# Fitting a Minibinder to Acylphosphatase

A phenylalanine sits in a loop of acylphosphatase from Bacillota, on a surface it shares with a glycine-rich loop and part of a helix. What should a 64-residue minibinder offer this target? Every structure here is a model, and every effect on binding comes from computation rather than experiment.

Target sequence: MIRERLIISGNISEGGIRYFVQMKSSTLSLSGYVKRGLEGDIIVEAQGEKENIDKLKEKLKIGNGFFKVSEIKAEKIDIVSGEKFFAIK

Starting binder: NLLPFSEEEYLEEARDMFRAAMRKYLAKGYSEEEARRMAIEVVIALMAPSEELARLVRRELERQ

Here is the predicted structure of the unmutated complex.
């Protein structure tokens, strides 16, 4: 179990990316949150199995047909104890 | 308890997707009426796994 912070950029101001991330993360048994950053990027903290965090990144690169991800920067961060859900902030 | 986020945030995401879908369909040459119908349905297909959420999303997007 690990936690990663993802900084996502691209054509992502519309197209439902936060809901997409929440739904995919929940299906992948990840906890954490997604929010818009101050510069229009999307910030994700995802916690769970490394393989499933990698799957989330691959799903983001595919998208839903309405947003387009150009880059995902990933950084390992400290685990949050007792976190059970994936939220939109 | 079924949604780990507020109804307001959920509907904001639905409106965002609707706008992107409208832009895409209008660019493809659909009429405004056709584009609205298609955009509402695609947002429901992608975001509303239950009949209750589908009614909520449809009601909100018909006001757009």
């Amino acid at each position: 179990m690990i936690r990663e912070r993802l900084i996502i950029s691209g054509n992502i101001s519309e197209g439902g990316i936060r809901y997409f991330v929440q739904m995919k993360s929940s299906t992948l048994s990840l906890s954490g949150y997604v929010k818009r950053g101050l510069e229009g990027d999307i910030i994700v903290e995802a916690q769970g199995e490394k393989e499933n965090i990698d799957k989330l990144k691959e799903k983001l690169k595919i998208g839903n047909g309405f947003f387009k991800v150009s880059e995902i920067k990933a950084e390992k961060i400290d685990i949050v104890s007792g976190e059970k859900f994936f939220a939109i902030k | 308890n079924l949604l780990p986020f507020s109804e307001e945030e959920y509907l904001e995401e639905a409106r965002d997707m609707f706008r992107a879908a409208m832009r895409k369909y209008l660019a493809k040459g659909y009429s405004e009426e056709e584009a609205r119908r298609m955009a509402i349905e695609v947002v429901i297909a992608l975001m509303a796994p239950s009949e209750e959420l589908a009614r909520l999303v449809r009601r909100e997007l018909e006001r757009q």

Each round makes one substitution in the binder and compares the result with the best design so far. Only improvements are carried forward.

## Round 1: R23Y

Problem: What happens when Arg23, in the binder's first helix, becomes an aromatic tyrosine?

Solution: The predicted effect is negative. Neither this variant nor the starting design can be placed reliably on the target, so no contact explains the loss.

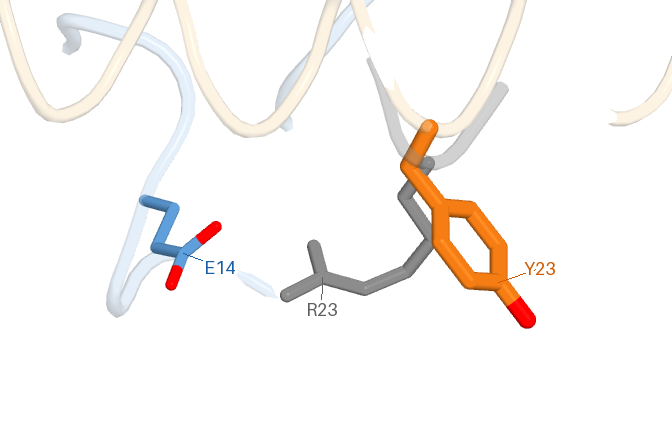
R23Y is shown near target Glu14, with the old side chain gray, the new one orange and the target blue. Each close-up shows one of several predicted models, with close polar atoms joined by dashes; the text goes by what most predictions agree on, which may be fewer bonds.

## Round 2: M47L

Problem: Does it matter if flexible Met47, in the binder's second helix, becomes a branched leucine?

Solution: The predicted effect is neutral. The binder's placement stays uncertain, and methionine remains.

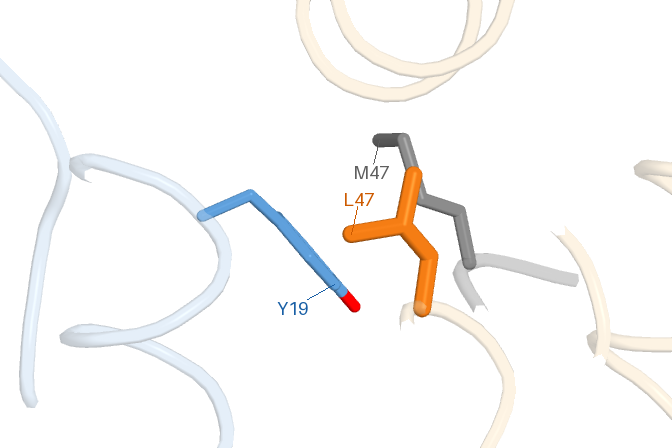
M47L appears beside target Tyr19.

## Round 3: A20F

Problem: How does a phenylalanine ring fare in place of the first helix's small Ala20?

Solution: Its predicted effect is negative. Without a trustworthy model of the complex, the cause remains open.

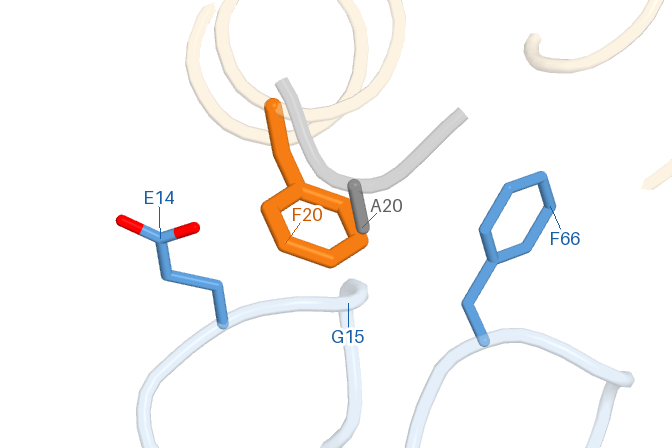
A20F is drawn with target Glu14, Gly15 and Phe66.

## Round 4: V42A

Problem: What comes of trimming binder Val42, in the second helix, to alanine?

Solution: The prediction hardly moves, and the binder still has no convincing position. Valine stays.

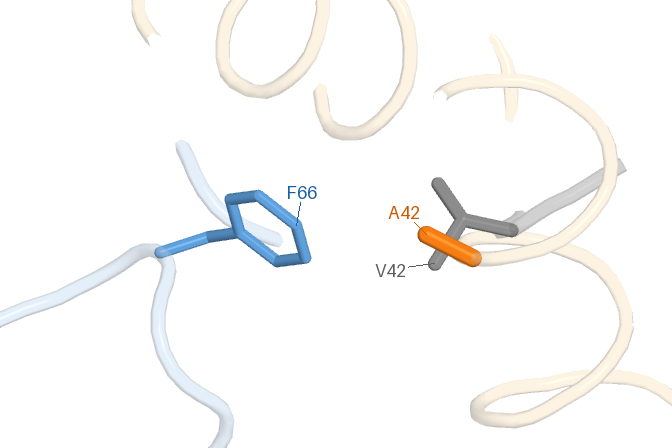
V42A is shown near target Phe66.

## Round 5: L46Q

Problem: What if Leu46, in the binder's second helix, becomes a polar glutamine?

Solution: The predicted effect is positive, and L46Q is kept. The binder now has a credible placement, in which Gln46 hydrogen-bonds to the backbone of target Asn64. Leucine's side chain cannot make that bond, so the amide plausibly helps locate the helix.

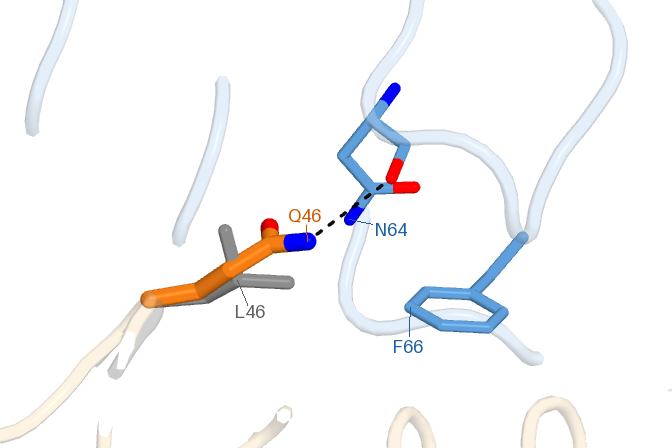
L46Q appears with target Asn64 and Phe66.

## Round 6: D16S

Problem: How does a small, neutral serine compare with the first helix's Asp16?

Solution: The predicted effect is strongly positive, and D16S joins L46Q. Aspartate forms a salt bridge with target Arg36 and a backbone-to-backbone hydrogen bond with target Gly15. Serine gives up the bridge, keeps the backbone bond, and adds hydrogen bonds to the backbones of target Gly15 and Gly16. Glycines leave their backbone accessible, which probably suits a short hydroxyl side chain.

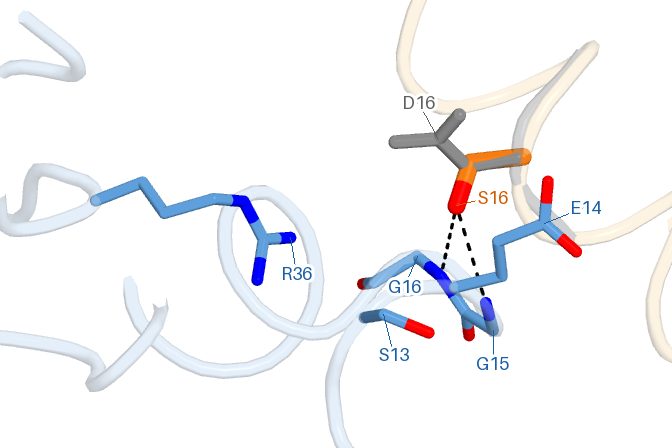
D16S is drawn among target Glu14, Gly15, Gly16 and Arg36.

## Round 7: M47W

Problem: What does tryptophan do in place of binder Met47?

Solution: It has a strongly negative predicted effect. Methionine rests against target Tyr19 and hydrogen-bonds to it through the binder's backbone. With tryptophan, the complex is no longer modelled reliably, perhaps because the rigid double ring does not fit.

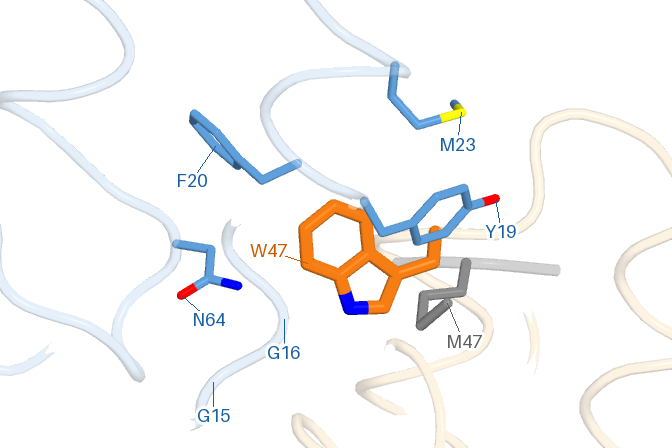
M47W is shown with target Tyr19, Phe20, Met23 and Asn64.

## Round 8: M17F

Problem: Suppose Met17, in the binder's first helix, becomes phenylalanine. What follows?

Solution: A large negative effect is predicted. Methionine touches target Gly15 and Phe66. The ring touches both and adds target Gly16, but the binder shifts. Binder Gln46 gains contacts with target Asn64, while binder Pro4 and Phe5 leave target Gln22 and binder Glu13 loses its bond to the backbone of target Arg18. The local gains seem to cost more elsewhere.

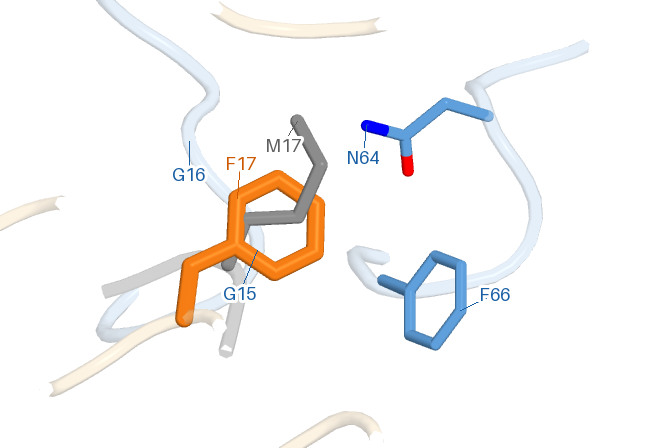
M17F appears among target Gly15, Gly16, Asn64 and Phe66.

## Round 9: S16E

Problem: How does a longer, acidic glutamate fare in place of binder Ser16?

Solution: The predicted effect is strongly negative. Glutamate keeps the backbone-to-backbone bond, touches target Glu14, and forms salt bridges with target Arg18 and Arg36. These apparently cannot replace serine's side-chain bonds to the target's two glycines.

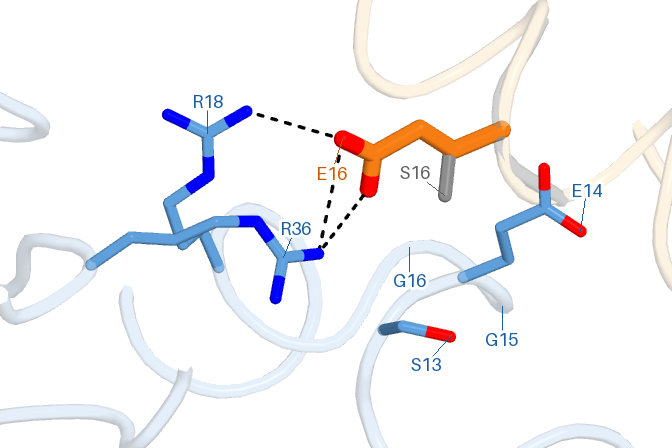
S16E is drawn with target Glu14, Gly15, Gly16, Arg18 and Arg36.

## Round 10: A20K

Problem: What if binder Ala20 becomes a long, positively charged lysine?

Solution: The effect is predicted to be strongly negative. Alanine nestles against target Glu14 and Phe66, whereas lysine leaves the binder without a dependable placement. Together with A20F, this suggests there is little room here.

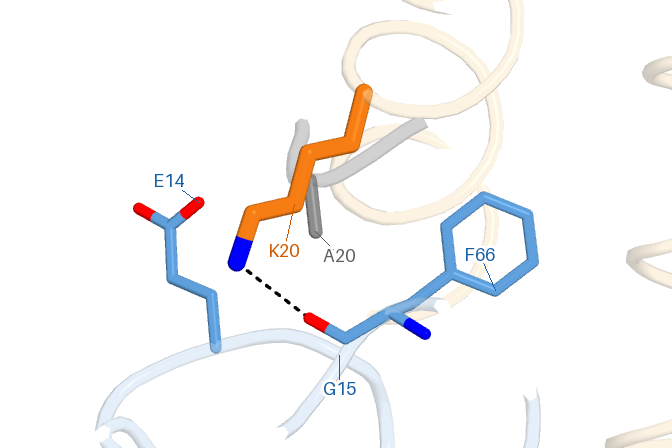
A20K is shown beside target Glu14, Gly15 and Phe66.

## Round 11: E9I

Problem: What happens when Glu9, early in the binder's first helix, becomes isoleucine?

Solution: A positive effect is predicted, so E9I joins D16S and L46Q. Both side chains lie against target Ile88, but a hydrocarbon is probably the better partner for it. Elsewhere, binder Glu12 gains a salt bridge with target Arg18, which may also help, and binder Pro4 loses touch with target Gln22.

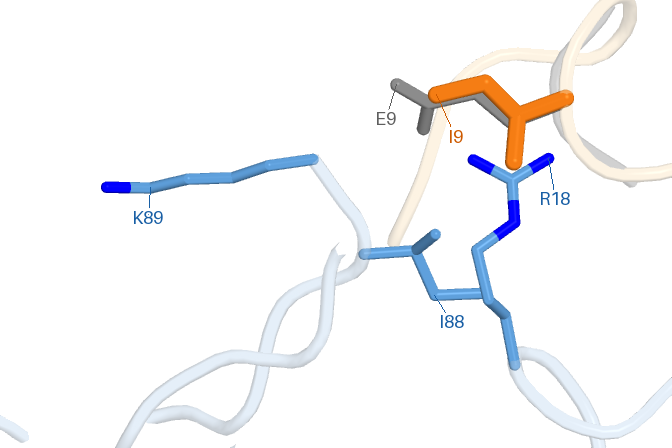
E9I appears with target Arg18, Ile88 and Lys89.

## Round 12: R23Y

Problem: How does tyrosine fare in place of binder Arg23 now that the design has changed?

Solution: This time the predicted effect is neutral, and arginine stays. Its salt bridge with target Glu14 is lost in the variant, and tyrosine finds no lasting partner. Binder Ser16 gains a hydrogen bond to that same glutamate, which may compensate.

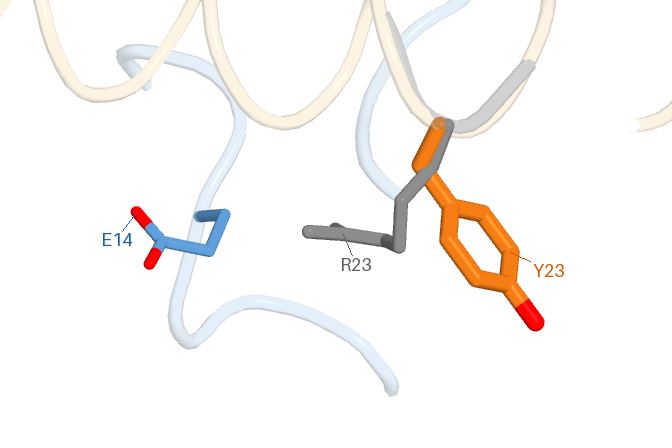
R23Y is drawn near target Glu14.

## Round 13: S16E

Problem: With E9I in place, what does glutamate do at binder position 16?

Solution: Again the predicted effect is strongly negative. Salt bridges to target Arg18 and Arg36 once more replace serine's side-chain bonds, reinforcing the inference that fit to the glycine loop matters more here than charge pairing.

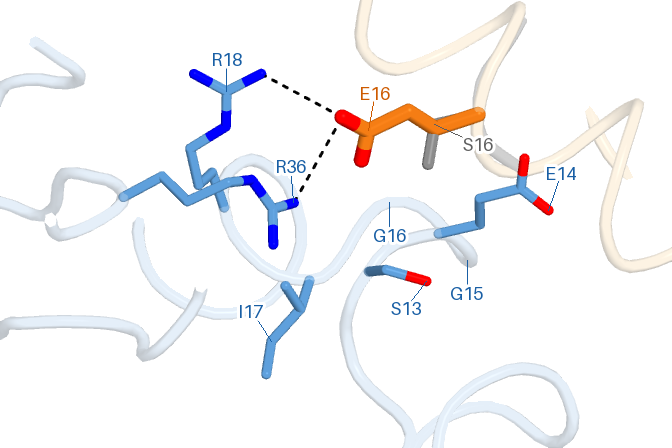
S16E is shown among target Gly15, Gly16, Ile17, Arg18 and Arg36.

## Round 14: Q46S

Problem: What comes of shortening binder Gln46 to serine, which is also polar?

Solution: The predicted effect is negative. The hydrogen bond to the backbone of target Asn64 disappears, and serine only grazes target Tyr19. This position seems to need reach as well as polarity.

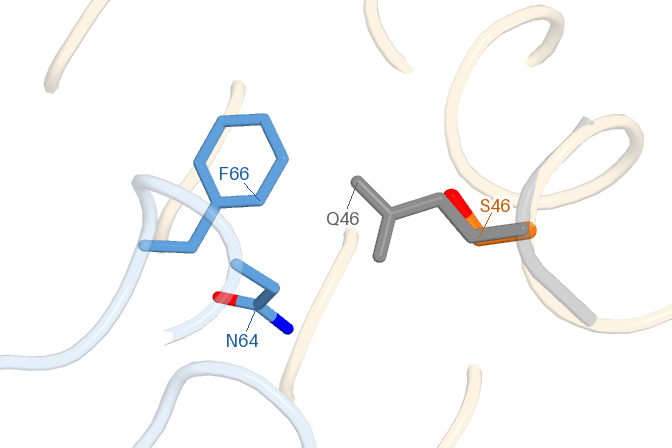
Q46S appears beside target Asn64 and Phe66.

## Round 15: E13A

Problem: What if Glu13, in the binder's first helix, is cut back to alanine?

Solution: A strongly negative effect is predicted. Glutamate lies against target Gly16, Arg18 and Tyr19, hydrogen-bonds to the backbones of the latter two, and pairs with the arginine's charge. Alanine retains only a contact with the tyrosine. Binder Glu12 also loses its salt bridge, and binder Ser16 its bond to target Gly16, suggesting that one carboxylate supports a wider network.

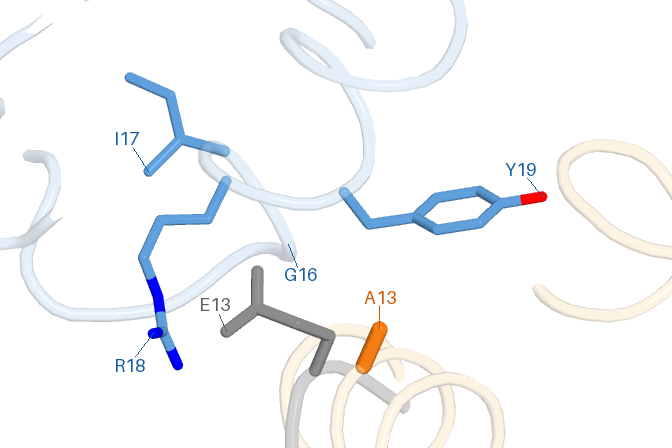
E13A is drawn with target Gly16, Ile17, Arg18 and Tyr19.

## Round 16: M47V

Problem: How does a compact valine compare with binder Met47?

Solution: Its predicted effect is strongly negative. Valine keeps both the packing and the backbone hydrogen bond with target Tyr19, so its own contacts do not explain the loss. The cause may be indirect, since binder Met17 trades its contact with target Phe66 for one with target Gly16.

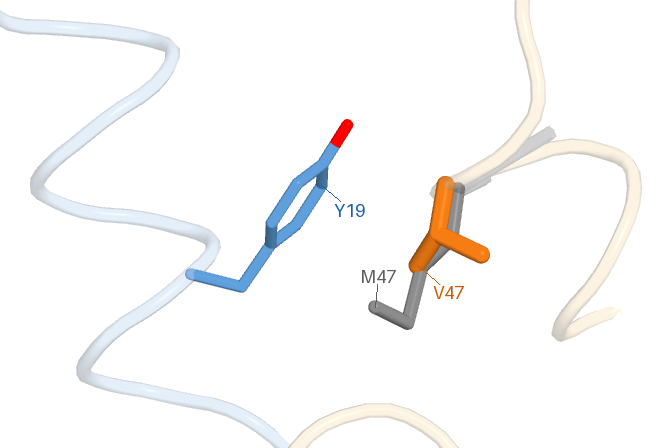
M47V is shown next to target Tyr19.

## Round 17: K24W

Problem: What happens when tryptophan replaces Lys24 in the binder's first helix?

Solution: The predicted effect comes out negative. Lysine lies along target Phe66 and hydrogen-bonds to the backbone of target Gly65. Tryptophan loses that bond and merely brushes the ring. A flexible chain with a polar tip appears better able to do both jobs.

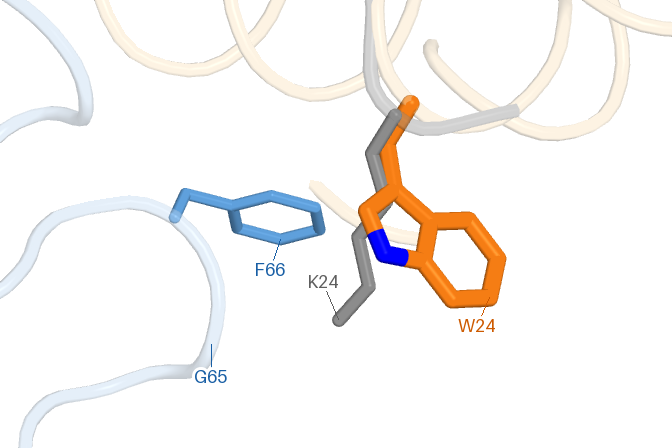
K24W appears with target Gly65 and Phe66.

## Round 18: V42S

Problem: What does a polar serine do in place of binder Val42?

Solution: Essentially no change is predicted, so valine remains. Either residue touches target Phe66. The variant adds contacts from binder Met17, Tyr25 and Gln46 to target Gly16, Phe66 and Asn64, respectively, a reminder that more contacts need not improve a prediction.

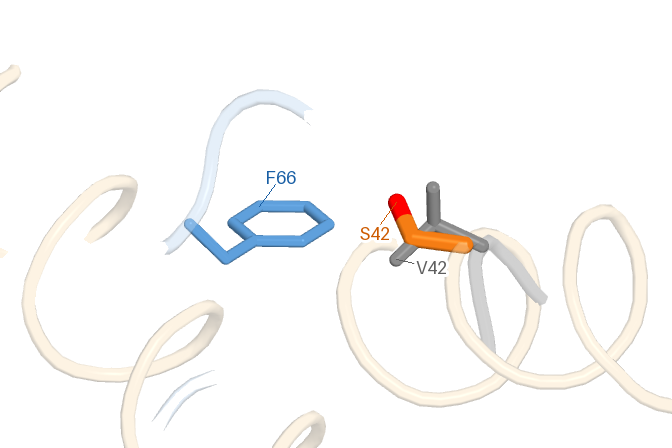
V42S is drawn beside target Phe66.

## Round 19: S16N

Problem: How does asparagine, a neutral amide, compare with binder Ser16?

Solution: The predicted effect is negative. Asparagine preserves the bonds to the target's glycines, adds one to the backbone of target Ser13, and touches target Glu14. Meanwhile, target Gly16 loses contact with binder Glu13 and gains it with binder Met17. The larger side chain may disturb the close fit, though the contacts give no clear answer.

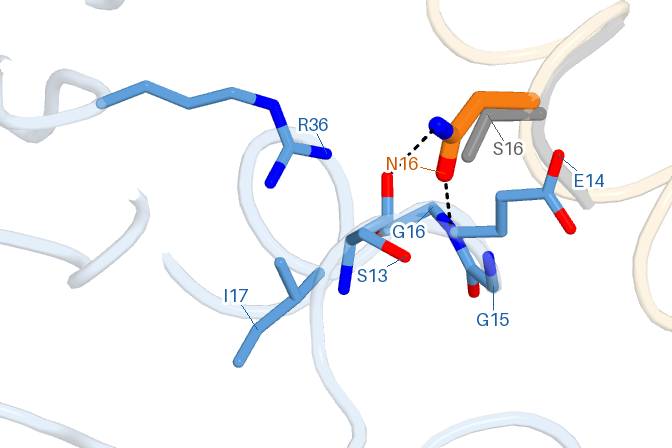
S16N is shown among target Ser13, Glu14, Gly15 and Gly16.

## The design with E9I, D16S and L46Q

The best design overall carries these three substitutions. Its predicted binding is far better than that of the starting design, and its interface is modelled with confidence.

Final binder: NLLPFSEEIYLEEARSMFRAAMRKYLAKGYSEEEARRMAIEVVIAQMAPSEELARLVRRELERQ

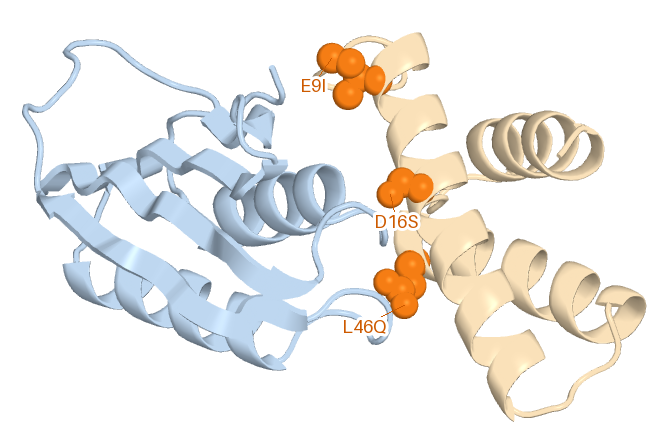
The whole complex shows the target in pale blue and the binder in pale orange, with E9I, D16S and L46Q as orange spheres.

So what does this target want? The predictions favor side chains that hydrogen-bond to its backbone: a small serine at binder position 16 for the glycine loop, glutamate at 13 for target Arg18 and Tyr19, and the longer polar arms of binder Gln46 and Lys24 for target Asn64 and Gly65.

Around those bonds, they favor nonpolar side chains of the right shape: isoleucine at binder position 9 against target Ile88, methionine at 47 against target Tyr19, and methionine at 17 with a small alanine at 20 against target Phe66. Binder positions 23 and 42 look more tolerant once the interface is established. The predictions argue against aromatic bulk at binder positions 17, 20, 24 and 47, lysine at 20, valine at 47, shortening 13 or 46, and larger or acidic residues at 16, even when they offer a salt bridge.